Designing a minibinder against a putative quinol monooxygenase

An arginine projects from a strand of the target, a putative quinol monooxygenase from Simiduia. With an asparagine, a glutamate and a histidine, it forms a polar cluster beside a largely hydrophobic surface. The binder that covers this site is a miniprotein of 74 residues.

Target sequence: MSATRINRFVAKAGQADALKLFLTELIPYITASPGCESCELLQQESQKTEFFIVEKWHDKAAHQASVAGFPKDKIQSAMALLAEAPQGNYYQRC

Starting binder: FDFLKDFIEDFVEELRRGEVTREAVKDIFFIAPSMSYDELEEFLRLIKEEVDPDGEITKEVIERLKEILEERRR

Here is the predicted structure of the unmutated complex.
């Protein structure tokens, strides 16, 4: 069953460009993952520190496998850029 | 993508091995106030289940998480 994953990120003040760079580099990894149908990085028009990644997956298992394969040392360095805990949820098409 | 889950699991493993740094504690508690109640409860549960509570850093982390959870109950 198809799954949409929407993830929200908020950078610390002065770190928006650094977070944007990191998230931009993440897109090829997500897009190349087996079962990824699409992946978009979005930045809020006014609040430049706020970002979303919208991912479309063939199923939840494909998303979970991509998450499990991601290098954890990169996750730790990205966490230092965040003002808030990253948030993510699954959504379904209506 | 699920950054928070992976970060928490890695942090707990480092606590278990006695390898967590003061910088890592600082990073996690910078974002902890923005975590949901359920996320904080799960974080605390995982520490209590997997880490020996006798470590000085482990005790500090547990106490600070409990304080945040208590504030959220009000």
């Amino acid at each position: 069953m198809s799954a949409t994953r929407i993830n929200r990120f908020v950078a610390k003040a002065g770190q928006a460009d650094a977070l944007k760079l990191f998230l931009t580099e993440l897109i090829p990894y997500i897009t190349a993952s087996p079962g990824c149908e699409s992946c978009e990085l979005l930045q809020q028009e006014s609040q430049k520190t706020e970002f979303f990644i919208v991912e479309k997956w063939h199923d939840k298992a494909a998303h979970q496998a991509s998450v499990a394969g991601f290098p954890k040392d990169k996750i730790q360095s990205a966490m230092a850029l965040l003002a808030e805990a990253p948030q993510g949820n699954y959504y379904q098409r209506c | 993508f699920d950054f928070l889950k992976d970060f928490i699991e890695d942090f707990v493993e480092e606590l278990r091995r006695g390898e967590v740094t003061r910088e890592a504690v600082k990073d996690i508690f910078f974002i902890a106030p923005s975590m949901s109640y359920d996320e904080l409860e799960e974080f605390l549960r995982l520490i209590k289940e997997e880490v020996d509570p006798d470590g000085e850093i482990t005790k500090e982390v547990i106490e600070r998480l409990k304080e945040i959870l208590e504030e959220r109950r009000r």

The structures and binding effects that follow may be plausible, but all are computed and none is measured.

That arginine is target R5. Together with target N7, E55 and H63, it hydrogen bonds to the backbone of binder F1, and it also forms a salt bridge with binder D2. The binder's first helix lies against target I75, Q76 and M79, while its second meets the target loop containing A83, E84 and A85. Each round mutates the best design so far and is compared with it, and only improvements are carried forward.

Round 1. F1Q/L4M is computed to be unfavorable. Binder F1, in the N-terminal loop, normally rests against target L26, I30 and F70, and binder L4, in the first helix, touches target P86. The variant cannot be placed reliably, so its contacts are unknown. Polar glutamine is probably a poor substitute for a ring among these hydrophobic residues, although L4M may share the blame.

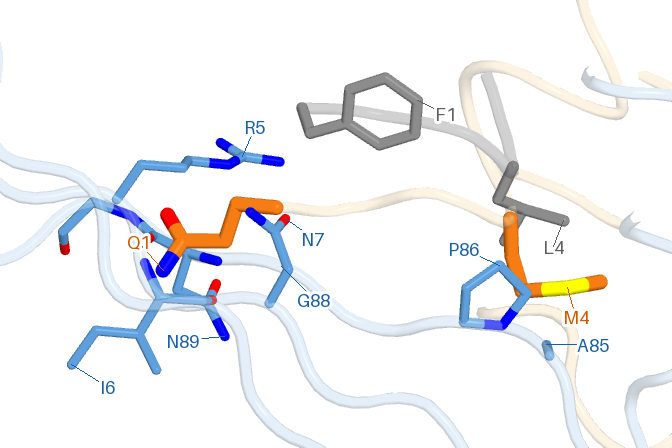
F1Q/L4M is laid onto the earlier pose near target R5, N7 and P86, with old side chains gray, new ones orange and target residues blue. In every panel, a dashed line is a polar contact in that particular model; the discussion ignores those that don't recur across predictions.

Round 2. I31L is inferior by the score. Binder I31, in the second helix, lies against target E84 and A85. Leucine has the same size but branches farther from the backbone, which could alter the fit against this loop. The variant's pose is too uncertain to confirm that, and the starting design stands.

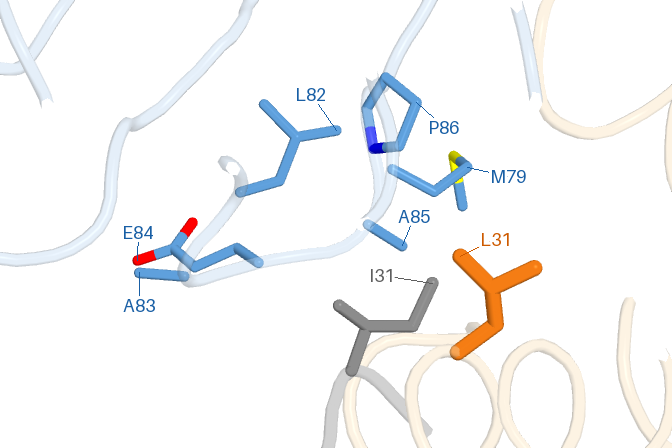
I31L is shown with target M79 and L82 through P86.

Round 3. F3M/F7I is predicted to bind more tightly. In the first helix, binder M3 keeps the former ring's contacts with target F9, F22, I75, A78 and P86, and adds L82. Binder I7 retains target I75 and M79 while trading Q76 for P86, and binder D27 comes against target M79. Slimmer aliphatic side chains may settle into this hydrophobic surface better than rigid rings do. Both mutations are carried forward, with their separate shares unknown.

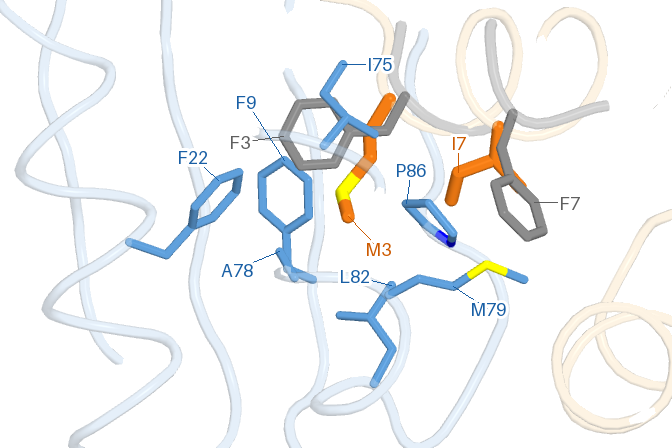
F3M/F7I is shown among target F9, F22, I75, M79, L82 and P86.

Round 4. F30Q/I31L is far inferior by the score. In the second helix, binder F30 lies against target K12 and A83, and binder I31 against target M79, E84 and A85. No dependable pose emerges once both are replaced. Changing these neighbors together may loosen the helix's hold on the target's loops.

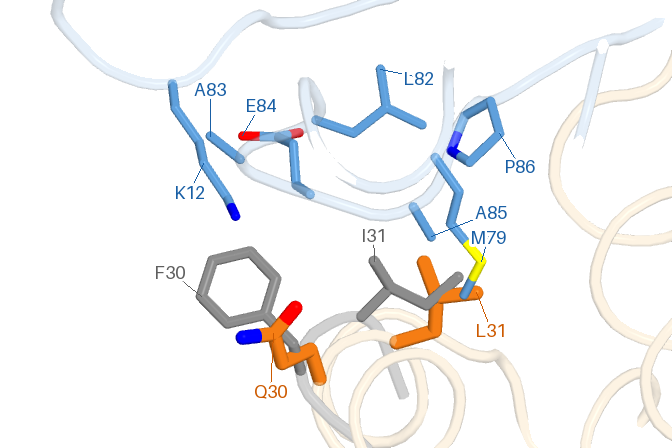
F30Q/I31L is laid onto the earlier pose beside target K12, M79, A83, E84 and A85.

Round 5. M3N/D27N is computed to be strongly unfavorable. Binder M3 fills the pocket around target F9, F22 and L82, while binder D27, in the second helix, touches target M79. The variant's placement is uncertain. A likely cost is burying a short, polar asparagine where few hydrogen bond partners are available, but D27N is not tested alone.

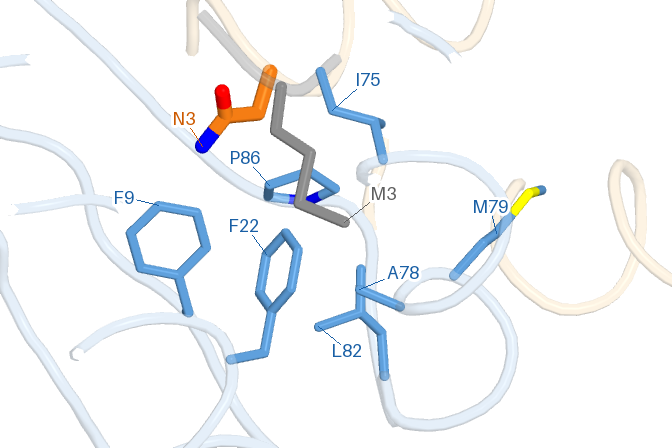
M3N is laid onto the earlier pose among target F9, F22, I75, A78 and L82.

Round 6. With D6L, the design is predicted to bind much more tightly. The aspartate, in the binder's first helix, touches only target I75, whereas leucine reaches V67, F70 and K72 as well. The backbone of binder F1 also gains hydrogen bonding to target R5. Leucine presumably covers the hydrophobic patch while sparing the cost of stripping water from a carboxylate, and it is kept.

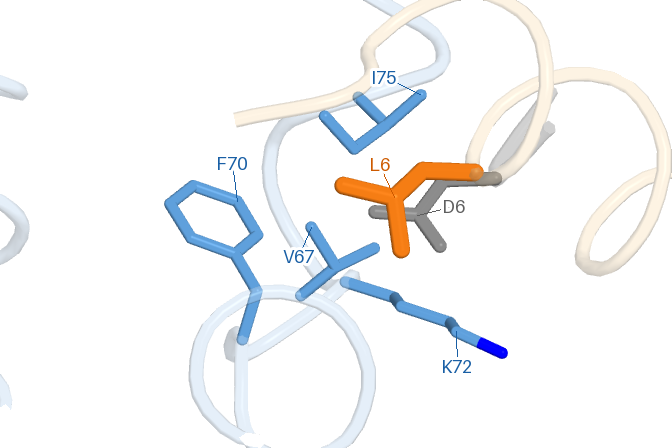
D6L is shown with target V67, F70, K72 and I75.

Round 7. F11H/A24M is predicted to bind more weakly. Binder position 11, in the first helix, only grazes target Q76 with either side chain. In the second helix, binder A24 brushes target Q76 and M79, but methionine finds no lasting partner. Elsewhere, binder M3 exchanges target F22 for I75 and M79, and binder L4 and I7 lose target P86, suggesting that peripheral mutations can shift the central packing.

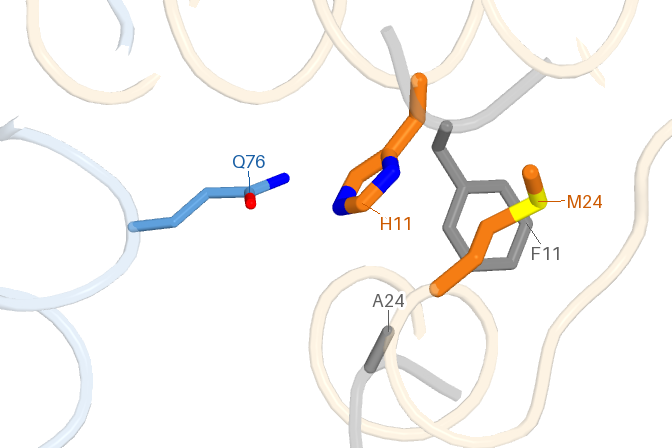
F11H/A24M is shown near target Q76, with the old binder laid onto the new pose.

Round 8. L4A is computed to be unfavorable. Binder L4 sits against target P86, which alanine scarcely reaches, and binder S34 also loses its packing against target E84. Proline's ring offers a nonpolar surface, and a methyl group appears too short to make use of it.

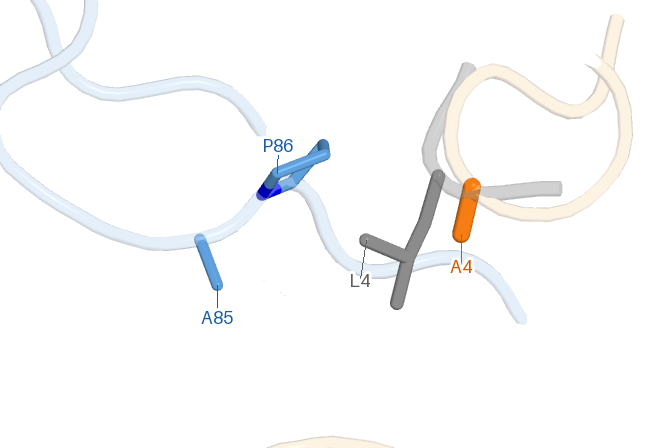
L4A is shown beside target A85 and P86.

Round 9. By the score, D2Q/M35F is far inferior. Neutral glutamine at binder position 2 gives up the salt bridge to target R5 and the contact with V67, touching H63 instead. Binder F1 loses backbone hydrogen bonding to target R5 and packing against target F9 and F70. At binder loop position 35, either residue touches target A85. The contacts point to a disturbed N-terminus, though M35F cannot be cleared.

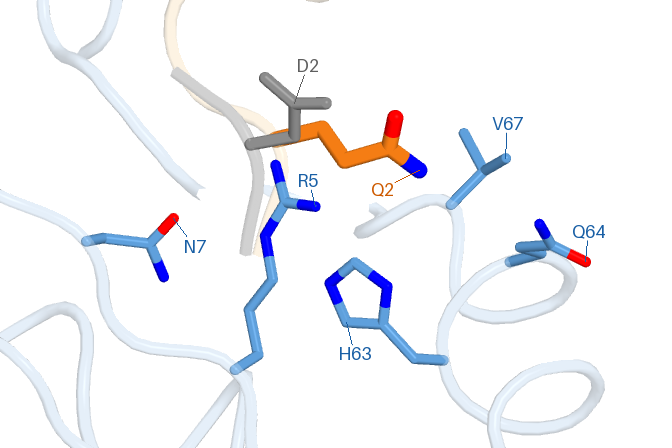
D2Q is shown with target R5, N7, H63 and V67.

Round 10. E9D is predicted to bind more weakly. Binder E9, in the first helix, forms a salt bridge with target K72. Aspartate has the same charge but is one methylene shorter and hardly meets the lysine. Reach seems to matter here, and a gained contact between binder M3 and target I75 does not compensate.

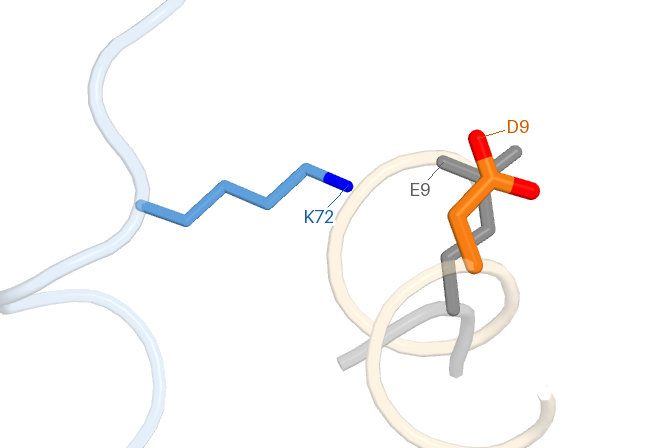
E9D is shown beside target K72.

Round 11. D10S/F30H is superior by the score. In the first helix, binder D10 only skims target K72 and Q76, whereas serine hydrogen bonds to Q76. Binder H30 keeps a flat ring against target K12 and A83. Among other shifts, binder E9 adds packing against target K72, and binder I31 moves from target M79 to L82. The new hydrogen bond is a plausible source of the gain, but neither mutation is isolated. Both are carried forward.

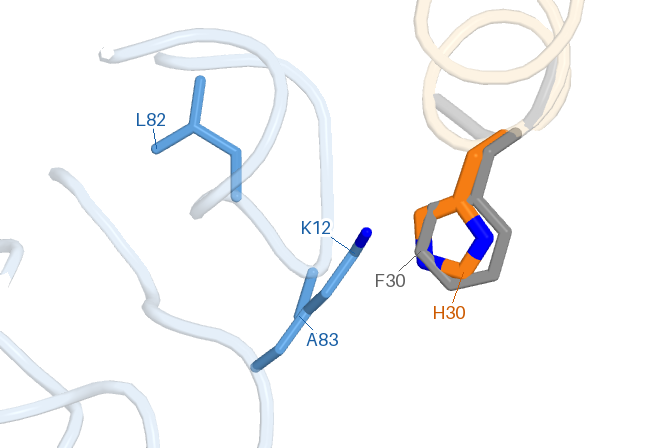
F30H is shown with target K12, L82 and A83.

Round 12. E9A/S34Y is computed to be strongly unfavorable. Binder A9 still touches target K72 but cannot form the salt bridge. In the second helix, binder S34 lies against target E84 and hydrogen bonds to the backbone of A85, whereas bulky tyrosine merely rests on A85. Binder M3 also loses target F22, and binder L4 loses target P86. Either missing polar interaction could contribute to the decline.

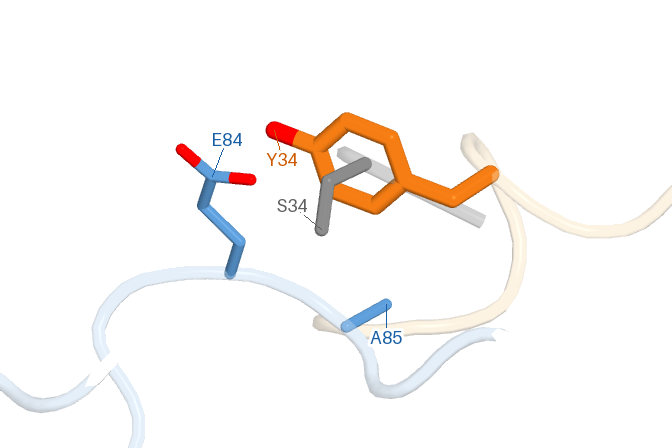
S34Y is shown beside target E84 and A85.

Round 13. F11L/I31L is computed to be about neutral. Binder L11 reaches target M79, where phenylalanine only grazed Q76, and binder L31 keeps target L82, E84 and A85. Binder E14 gains a hydrogen bond to target Q76, but binder M3, H30 and M35 lose target L82, A83 and A85, respectively. Gains and losses may cancel, and the pair is not kept.

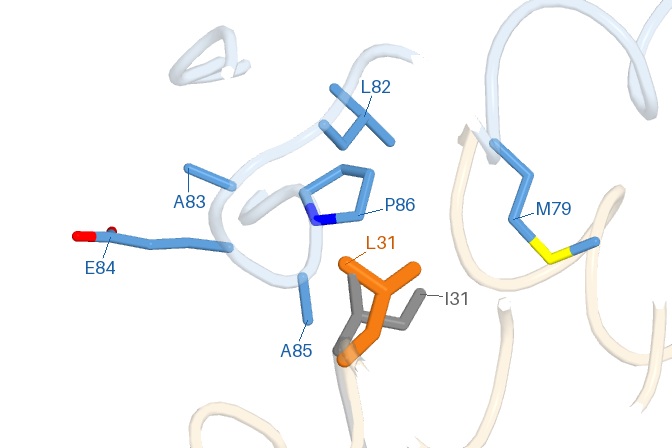
I31L is shown near target L82, E84 and A85.

Round 14. I31L/P33E is roughly equivalent by the score. Binder L31 holds target L82 and E84 but lets go of A85, and binder M3, H30 and M35 shed some packing. Binder position 33, in the second helix, has no persistent target contact as proline or glutamate, which may explain why so drastic a substitution is tolerated.

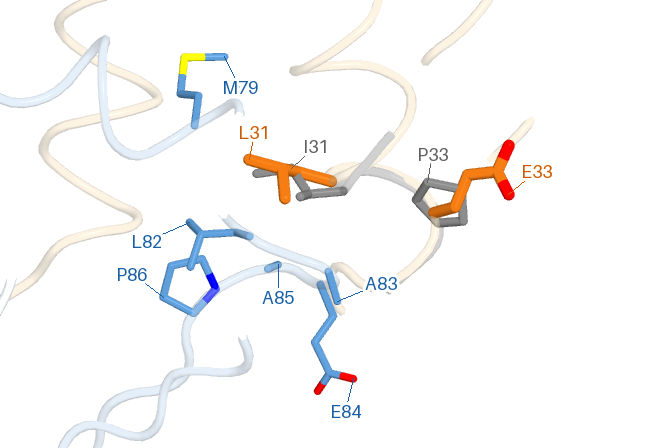
I31L/P33E is shown with target M79 and L82 through P86.

Round 15. F11P/A24K is predicted to bind much more weakly. Both original binder residues lie at the fringe of the interface near target Q76, and the variant has no trustworthy pose. Proline lacks the backbone amide hydrogen used within a helix and may distort the first one, while lysine may crowd target Q76 and M79. Both explanations are conjecture.

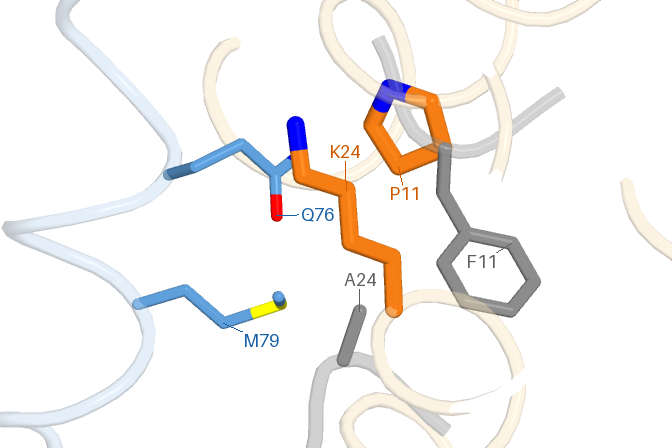
F11P/A24K is laid onto the earlier pose near target Q76 and M79.

Round 16. F1P/D2S is far inferior by the score. Binder P1 keeps a backbone hydrogen bond to target R5 but loses those to N7, E55 and H63, along with the packing against L26, I30, F70 and I75. Binder S2 cannot replace the salt bridge to target R5, and binder M3 loses part of its pocket. A new salt bridge between binder D27 and target K12 apparently does little to offset the loosened N-terminus.

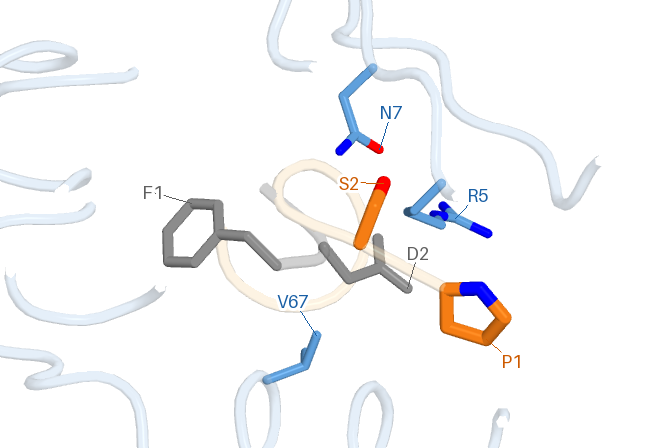
F1P/D2S is shown with target R5, N7 and V67, with the old binder laid onto the new pose.

Round 17. I31L alone is predicted to bind about as tightly as the best design so far. Leucine meets target L82, E84 and A85, as isoleucine does. Binder L4 gains target A85, while binder M3, H30 and M35 lose some packing. The same mutation is unfavorable in round 2, so its effect seems to depend on the surrounding sequence. Isoleucine stays.

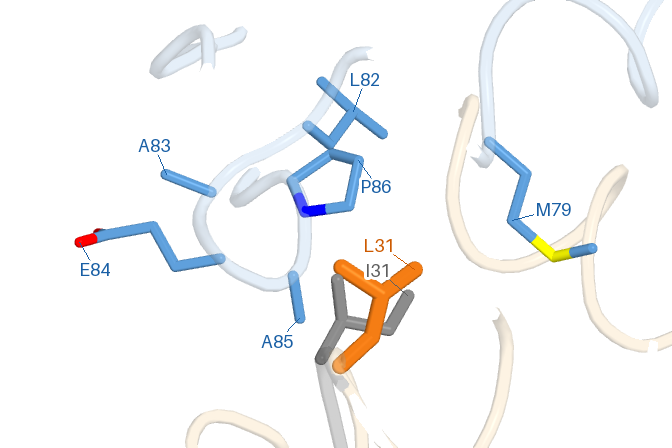
I31L is shown against target L82, A83, E84 and A85.

Round 18. F11L leaves the score essentially unchanged. As in round 13, leucine replaces a glancing contact with target Q76 by packing against M79, and binder E14 hydrogen bonds to target Q76. Binder M3 loses target L82, perhaps offsetting these gains, and the mutation is not kept.

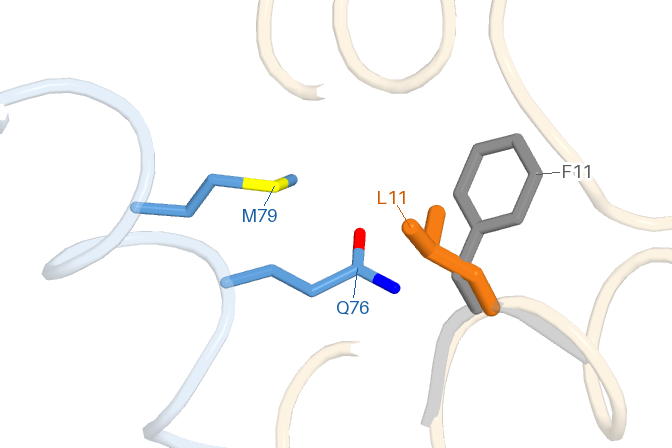
F11L is shown beside target Q76 and M79.

Round 19. S10A/I31L is computed to be nearly neutral. Binder A10 loses the hydrogen bond to target Q76 and only brushes K72 and I75, while binder L31 keeps isoleucine's partners. The hydrogen bond therefore looks dispensable, and the gain in round 11 may owe more to removing aspartate or introducing histidine. Neither mutation is adopted.

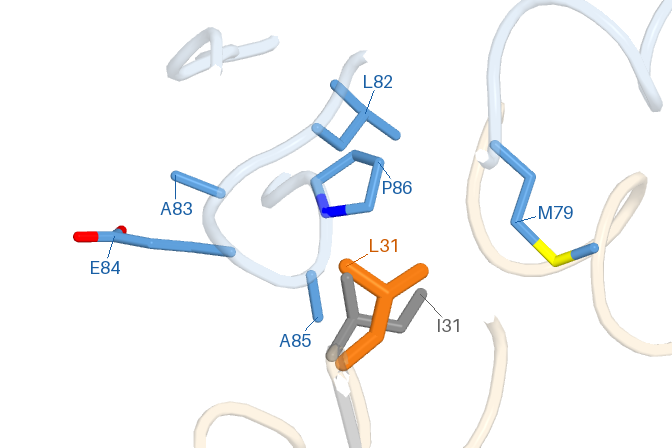
I31L is shown with target M79, L82, E84 and A85.

The best design overall comes from round 11. It carries F3M/D6L/F7I/D10S/F30H, has a confidently modelled interface, and is predicted to bind much more tightly than the starting binder.

Final binder: FDMLKLIIESFVEELRRGEVTREAVKDIFHIAPSMSYDELEEFLRLIKEEVDPDGEITKEVIERLKEILEERRR

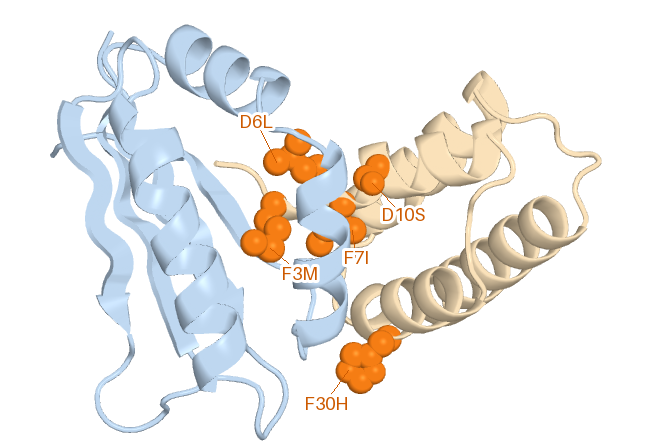
The final complex shows the target in pale blue and the binder in pale orange, with side chains that differ from the start as orange spheres.

The predictions favor a binder anchored at its N-terminus, with F1 offering its backbone to the target's polar cluster and its ring to target L26, I30 and F70, and with an acidic residue at position 2 paired with target R5. Along the first helix, they favor an aliphatic face of M3, L4, L6 and I7. Leucine at position 6, against target V67, F70, K72 and I75, is the clearest single gain. Beside that face, binder position 9 does best with glutamate, long enough to reach target K72, and position 10 accepts a small neutral residue.

On the binder's second helix, the predictions favor a ring such as histidine at position 30, isoleucine or, in the final background, leucine at 31, and a small hydrogen bond donor at 34 for the backbone of target A85. They disfavor shortening binder L4 or E9 and leaving aspartate at position 6. On the less direct evidence of paired mutations, they also disfavor replacing the ring at 1, removing the charge at 2, and placing a polar residue at 3, proline at 11 or a bulky side chain at 34.